Student: The target is vitellogenin-1 from Caenorhabditis elegans: SVCKVQKNQIRTFDDVLYNTPLTTCYSLIAKDCSEEPTFAVLSKKTEKNSEEMIIKVIRGEQEIVAQLQNEEIRVKVDGKKILSEDYSAHQIERLGESDIVIELPEGEVRFDGYTIKTQLPSYSRKNQLCGLCGNNDDESTNEFYTSDNTETKDIEEFHRSYLLKNEECE

The starting antibody Fv is: VH: EVQLVQSGAEVKKPGSSVKVSCKASGGTFRNYAISWVRQAPGQGLEWMGVIIPIFGTANYAQKFQGRVTITADESTSTAYMELSSLRSEDTAVYYCARGKYRGSYFDYWGQGTLVTVSS VL: NFMLTQPHSVSESPGKTVTISCTRSSGSIASYYVQWYQQRPGSAPTTVIYEDNQRPSGVPDRFSGSIDSSSNSASLTISGLKTEDEADYYCQSYDSSTHWVVFGGGTKLTVL

Which surface are we looking at?

Tutor: Target strands carrying hydrophobic L28, L42 and I58 and charged K31, K56 and E63, plus loops bearing P37, E61, D78, K80 and L164. Each chain is numbered sequentially, and antibody residues are marked heavy or light. All structures and binding effects here are computed, not measured. The starting antibody has no reliable pose, so its contacts are unknown.

Student: Is heavy T28P, in CDR-H1, bad news for binding?

Tutor: No, it's neutral news: predicted binding is equally poor, still without a settled pose. The start remains our working design.

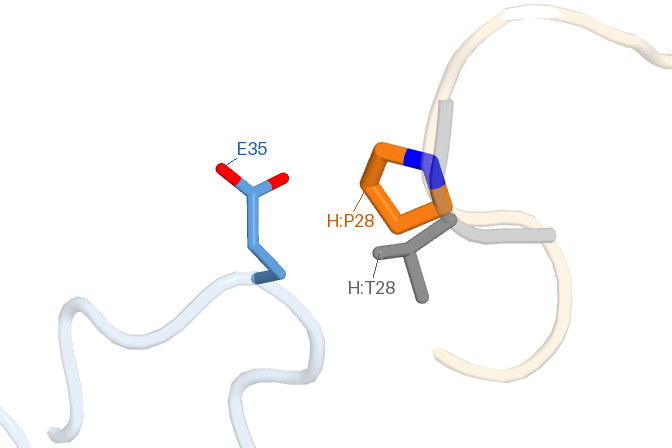
Heavy T28P near target E35, with the old side chain gray, the new one orange and the target blue. Here and below, any dashes link polar atoms that lie close in one sampled model; some don't hold up in repeat predictions, and the text doesn't count them.

Student: True or false: heavy G27Y with R30S, both in CDR-H1, makes a weaker binder.

Tutor: False; predicted binding stays just as poor. There are no trustworthy contacts to interpret, and neither mutation is kept.

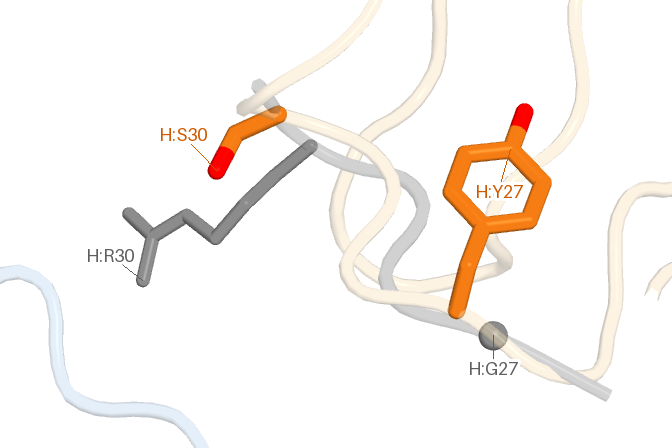
Heavy G27Y and R30S, with no target residue close enough to draw.

Student: Can heavy T28P plus A58P, in CDR-H2, out-bind the working design?

Tutor: No, the prediction is a tie. Prolines can stiffen loops, but this pair yields no dependable pose and is dropped.

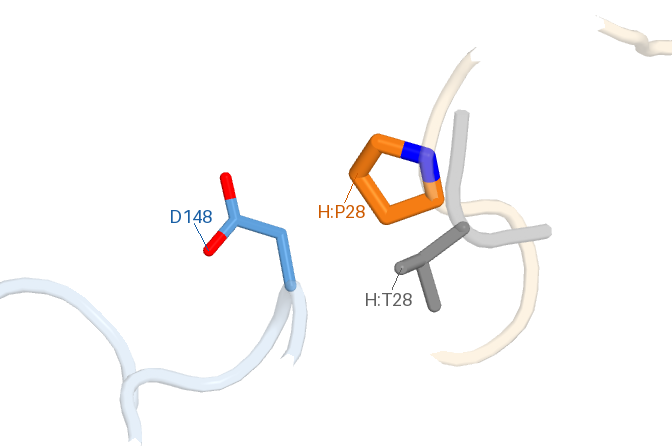
Heavy T28P with target D148.

Student: Is heavy R30S with I52M, in CDR-H2, likely to be harmful?

Tutor: No, likely neutral. A smaller side chain at 30 and a more flexible one at 52 leave modelled binding equally poor, so the start stays.

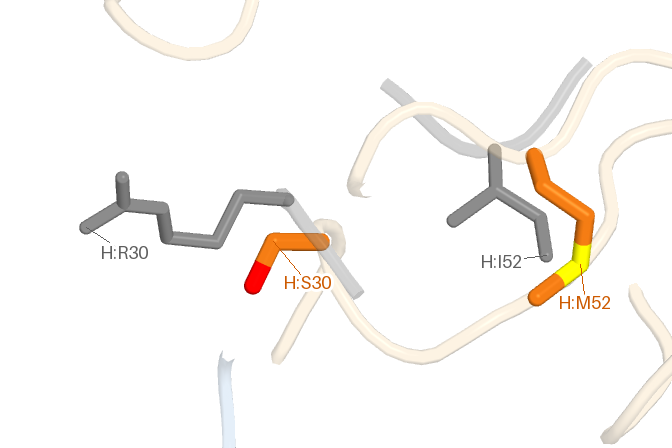
Heavy R30S and I52M, with no target residue in drawing range.

Student: Heavy T57K in CDR-H2 with light Y32N in CDR-L1: good idea or bad?

Tutor: Good idea: predicted affinity rises sharply, and this becomes the working design. A pose emerges, with heavy K57 grazing target P37 and light N32 grazing target K80. Such faint contacts hardly explain the gain. Removing the bulky tyrosine may let the loop settle, but this mutant cannot separate the two mutations.

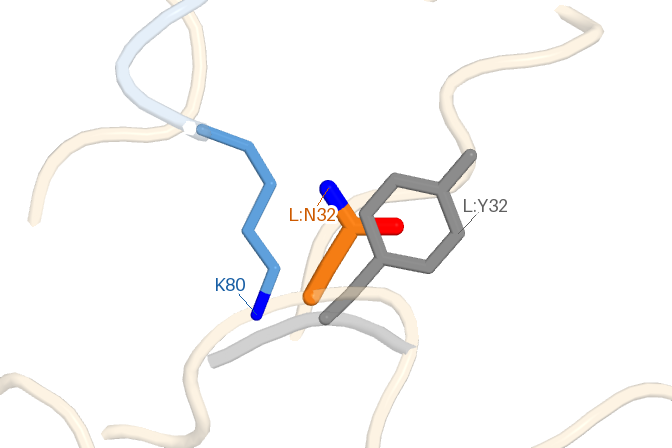
Light Y32N with target K80.

Student: Neighbouring light S31 also just brushes target K80. Is light S31E bad news?

Tutor: Yes, predicted binding suffers badly and the pose becomes uncertain, so serine stays. Glutamate beside lysine sounds attractive, but perhaps there is no room for it, or nearby target D78 repels it.

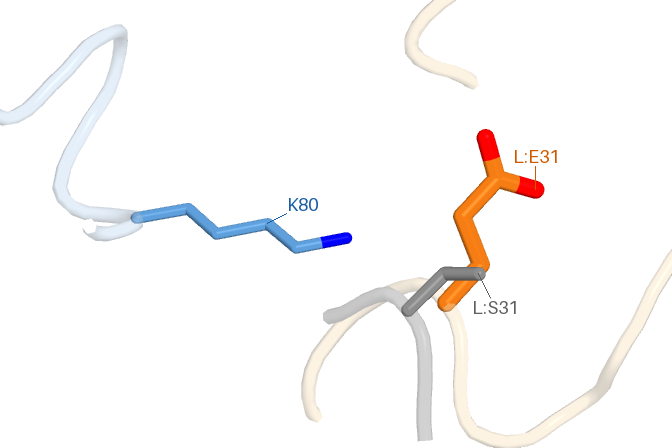
Light S31E with target K80.

Student: Heavy R30 rests against target L164, and light N32 skims target K80. True or false: heavy R30S with light N32Y weakens binding.

Tutor: True, it is predicted to be much weaker, with no reliable pose. The returning tyrosine may crowd the light-chain loop, though this comparison alone cannot assign blame.

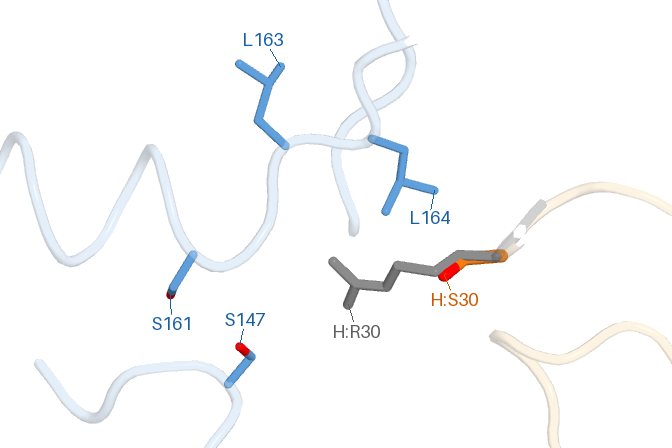
Heavy R30S with target S147, S161, L163 and L164.

Student: Can heavy R30I alone, changing that contact with target L164, out-bind the working design?

Tutor: No, it falls far short in the prediction and loses the defined pose. A leucine neighbour doesn't guarantee that a hydrophobic residue fits; isoleucine's branching near the backbone may be awkward here.

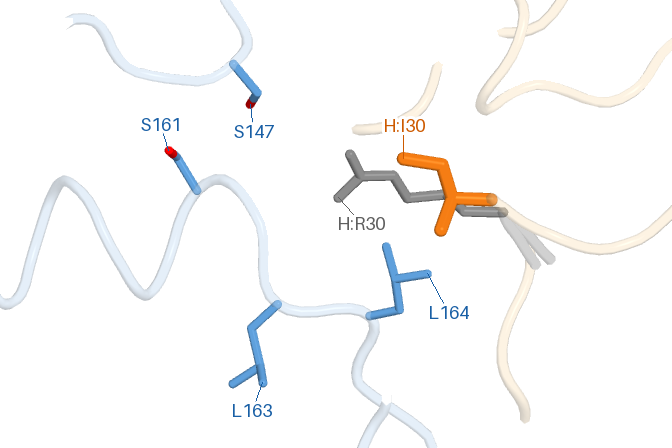
Heavy R30I with target S147, S161, L163 and L164.

Student: Take heavy R30D, heavy K57T and light N32Y, at the contacts with target L164, P37 and K80. Likely harmful?

Tutor: Yes, the prediction is much worse, with no credible pose. This undoes both mutations that brought the pose, which may be explanation enough, so aspartate's own effect is unknown.

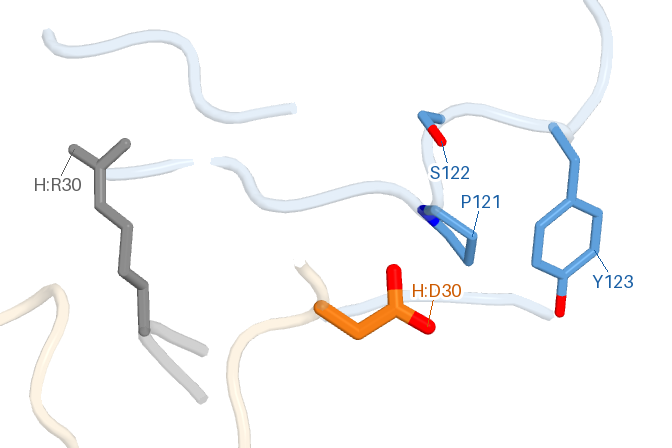
Heavy R30D with target P121, S122 and Y123.

Student: At those same contacts, heavy R30S, heavy K57R and light N32Y: good idea or bad?

Tutor: Bad idea; computed binding drops steeply and the placement is again uncertain. Arginine preserves the positive charge at heavy 57 but doesn't rescue the serine and tyrosine combination.

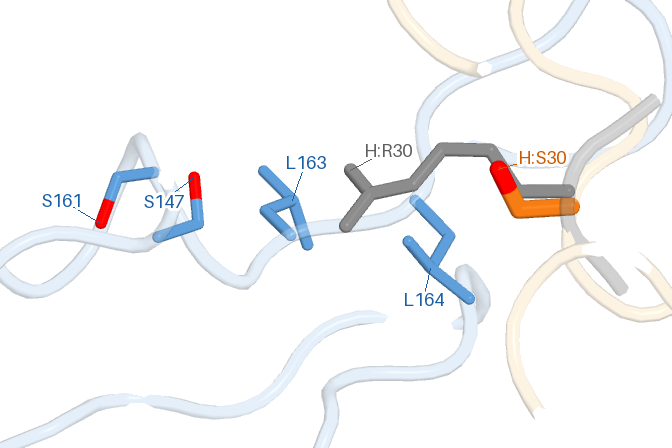
Heavy R30S with target S147, S161, L163 and L164.

Student: Is heavy R30S by itself, replacing the arginine against target L164, bad news?

Tutor: No, good news: predicted binding rises greatly, making this the working design. Serine still meets L164. The heavy N31 backbone gains a hydrogen bond to target K56, heavy I54 reaches target L42, and heavy Y101 trades target D78 for E63. A small polar residue probably lets the loops seat better than arginine or isoleucine does. The earlier mutant pairing heavy R30S with light N32Y differs only by that tyrosine, which pins its loss on light Y32.

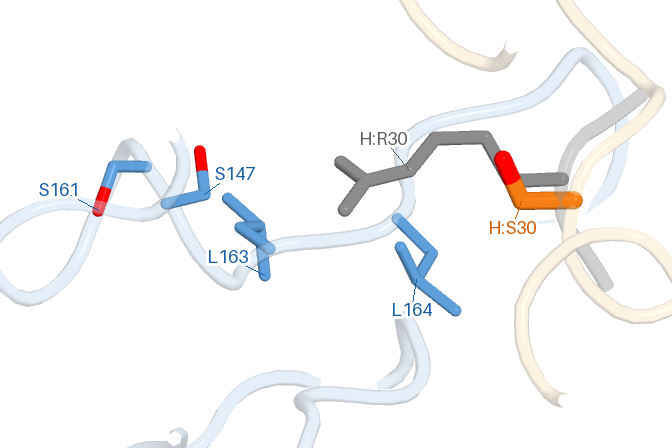
Heavy R30S with target S147, S161, L163 and L164.

Student: Heavy K57 grazes target P37, and heavy K100 in CDR-H3 lightly touches target K56 and E63. True or false: heavy K57T with K100R weakens binding.

Tutor: True, modelled binding is far weaker and no pose is dependable, so both lysines stay. Arginine's broader tip might fit poorly, but neither mutation is isolated.

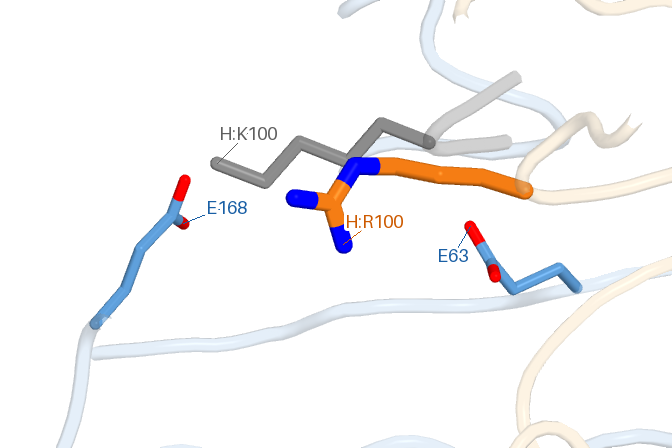
Heavy K100R with target E63 and E168.

Student: Heavy N31 contacts target K56 and L164, heavy V50 in CDR-H2 has no steady contact, and heavy K57 brushes target P37. Can heavy N31D, V50A and K57T together out-bind the working design?

Tutor: No, the mutant is predicted to fall short. Heavy D31 keeps those contacts and adds a salt bridge to K56, while heavy A50 stays out of contact and T57 still brushes P37. Elsewhere, new hydrogen bonds reach target N166 and E61, but heavy Y32 loses its bond to target E168, and heavy I52 and Y101 leave target E63. Those losses may outweigh the gains.

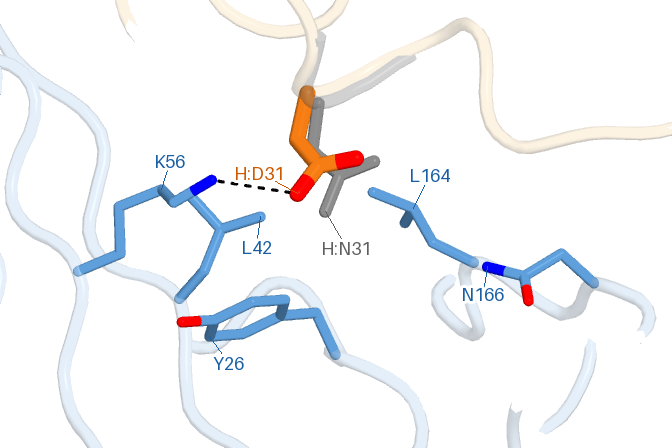
Heavy N31D with target Y26, L42, K56, L164 and N166.

Student: Heavy T28 lies against target N166. Is heavy T28I, together with K57T beside target P37, likely to be harmful?

Tutor: Yes, predicted binding is far worse. Heavy I28 meets target L164 and forms a backbone hydrogen bond with K165, heavy T57 presses on P37, and heavy K100 gains a salt bridge to target E168. However, heavy S30, I52 and I54 lose target L164, I58 and L42, respectively. That hydrophobic surface probably matters more than the added contacts.

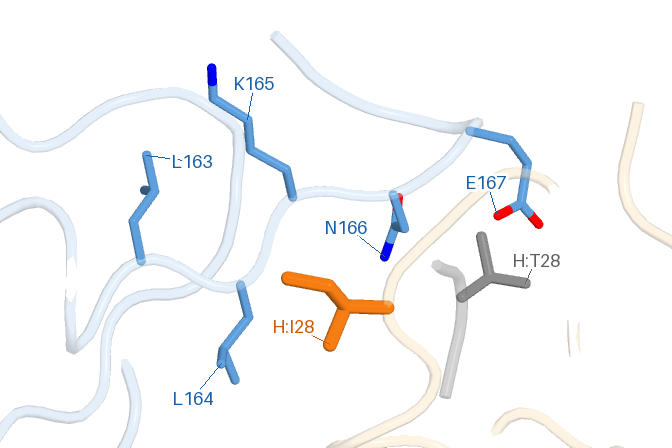
Heavy T28I with target L163 through E167.

Student: Heavy T28 touches target N166, heavy N31 meets target K56 and L164, and heavy A58 has no steady partner. Heavy T28P, N31D and A58P: good idea or bad?

Tutor: Good idea: predicted affinity rises, and all three join the working design. Heavy P28 lies against target N166 and E168. Heavy D31 keeps its contacts, adding target Y26 and the K56 salt bridge, while heavy P58 has no steady partner. The heavy G27 backbone bonds to target E167 and heavy F55 reaches target G60, though heavy Y32 and R102 each lose a hydrogen bond and heavy I52 leaves target E63. Charge pairing and stiffer loops may both help, but no single mutation can take the credit.

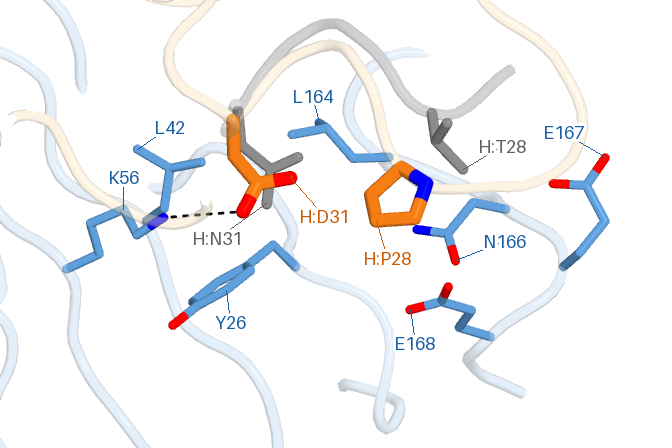
Heavy T28P and N31D with target Y26, K56, L164, N166 and E168.

Student: Which design is best overall?

Tutor: That one, with heavy T28P, R30S, N31D, T57K and A58P plus light Y32N. Its interface is confidently modelled, and its predicted binding far exceeds the start's: VH: EVQLVQSGAEVKKPGSSVKVSCKASGGPFSDYAISWVRQAPGQGLEWMGVIIPIFGKPNYAQKFQGRVTITADESTSTAYMELSSLRSEDTAVYYCARGKYRGSYFDYWGQGTLVTVSS VL: NFMLTQPHSVSESPGKTVTISCTRSSGSIASNYVQWYQQRPGSAPTTVIYEDNQRPSGVPDRFSGSIDSSSNSASLTISGLKTEDEADYYCQSYDSSTHWVVFGGGTKLTVL

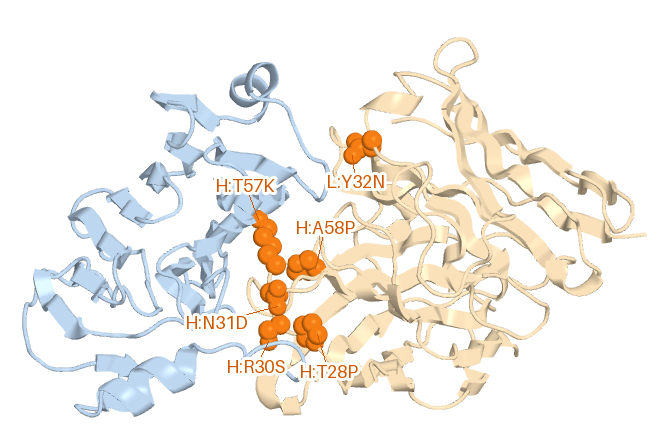
The final complex, with the target pale blue, the binder pale orange and mutated side chains as orange spheres.

Student: So what does this target want?

Tutor: The predictions favor a hydrophobic CDR-H2: heavy I52 on target I58, heavy I54 on L28 and L42, and heavy F55 across P37 to F39, I58 and G60, with backbone hydrogen bonds to target K31. In CDR-H3, aromatic heavy Y101 covers target E63, V65 and K76, while positive heavy R102 lies among target E61, E63 and D78. Light Y94 and H99 hydrogen-bond to target D78 and E61, and light A30, S31 and Y33 hold target K80.

They also favor small, polar serine at heavy 30 and light 31, asparagine at light 32 and, as a set, aspartate at heavy 31 with prolines at heavy 28 and 58. Heavy K57 and K100 seem worth keeping, although neither is changed alone. They disfavor light Y32, light E31, heavy I30, and gaining polar contacts at the expense of CDR-H2's hydrophobic packing.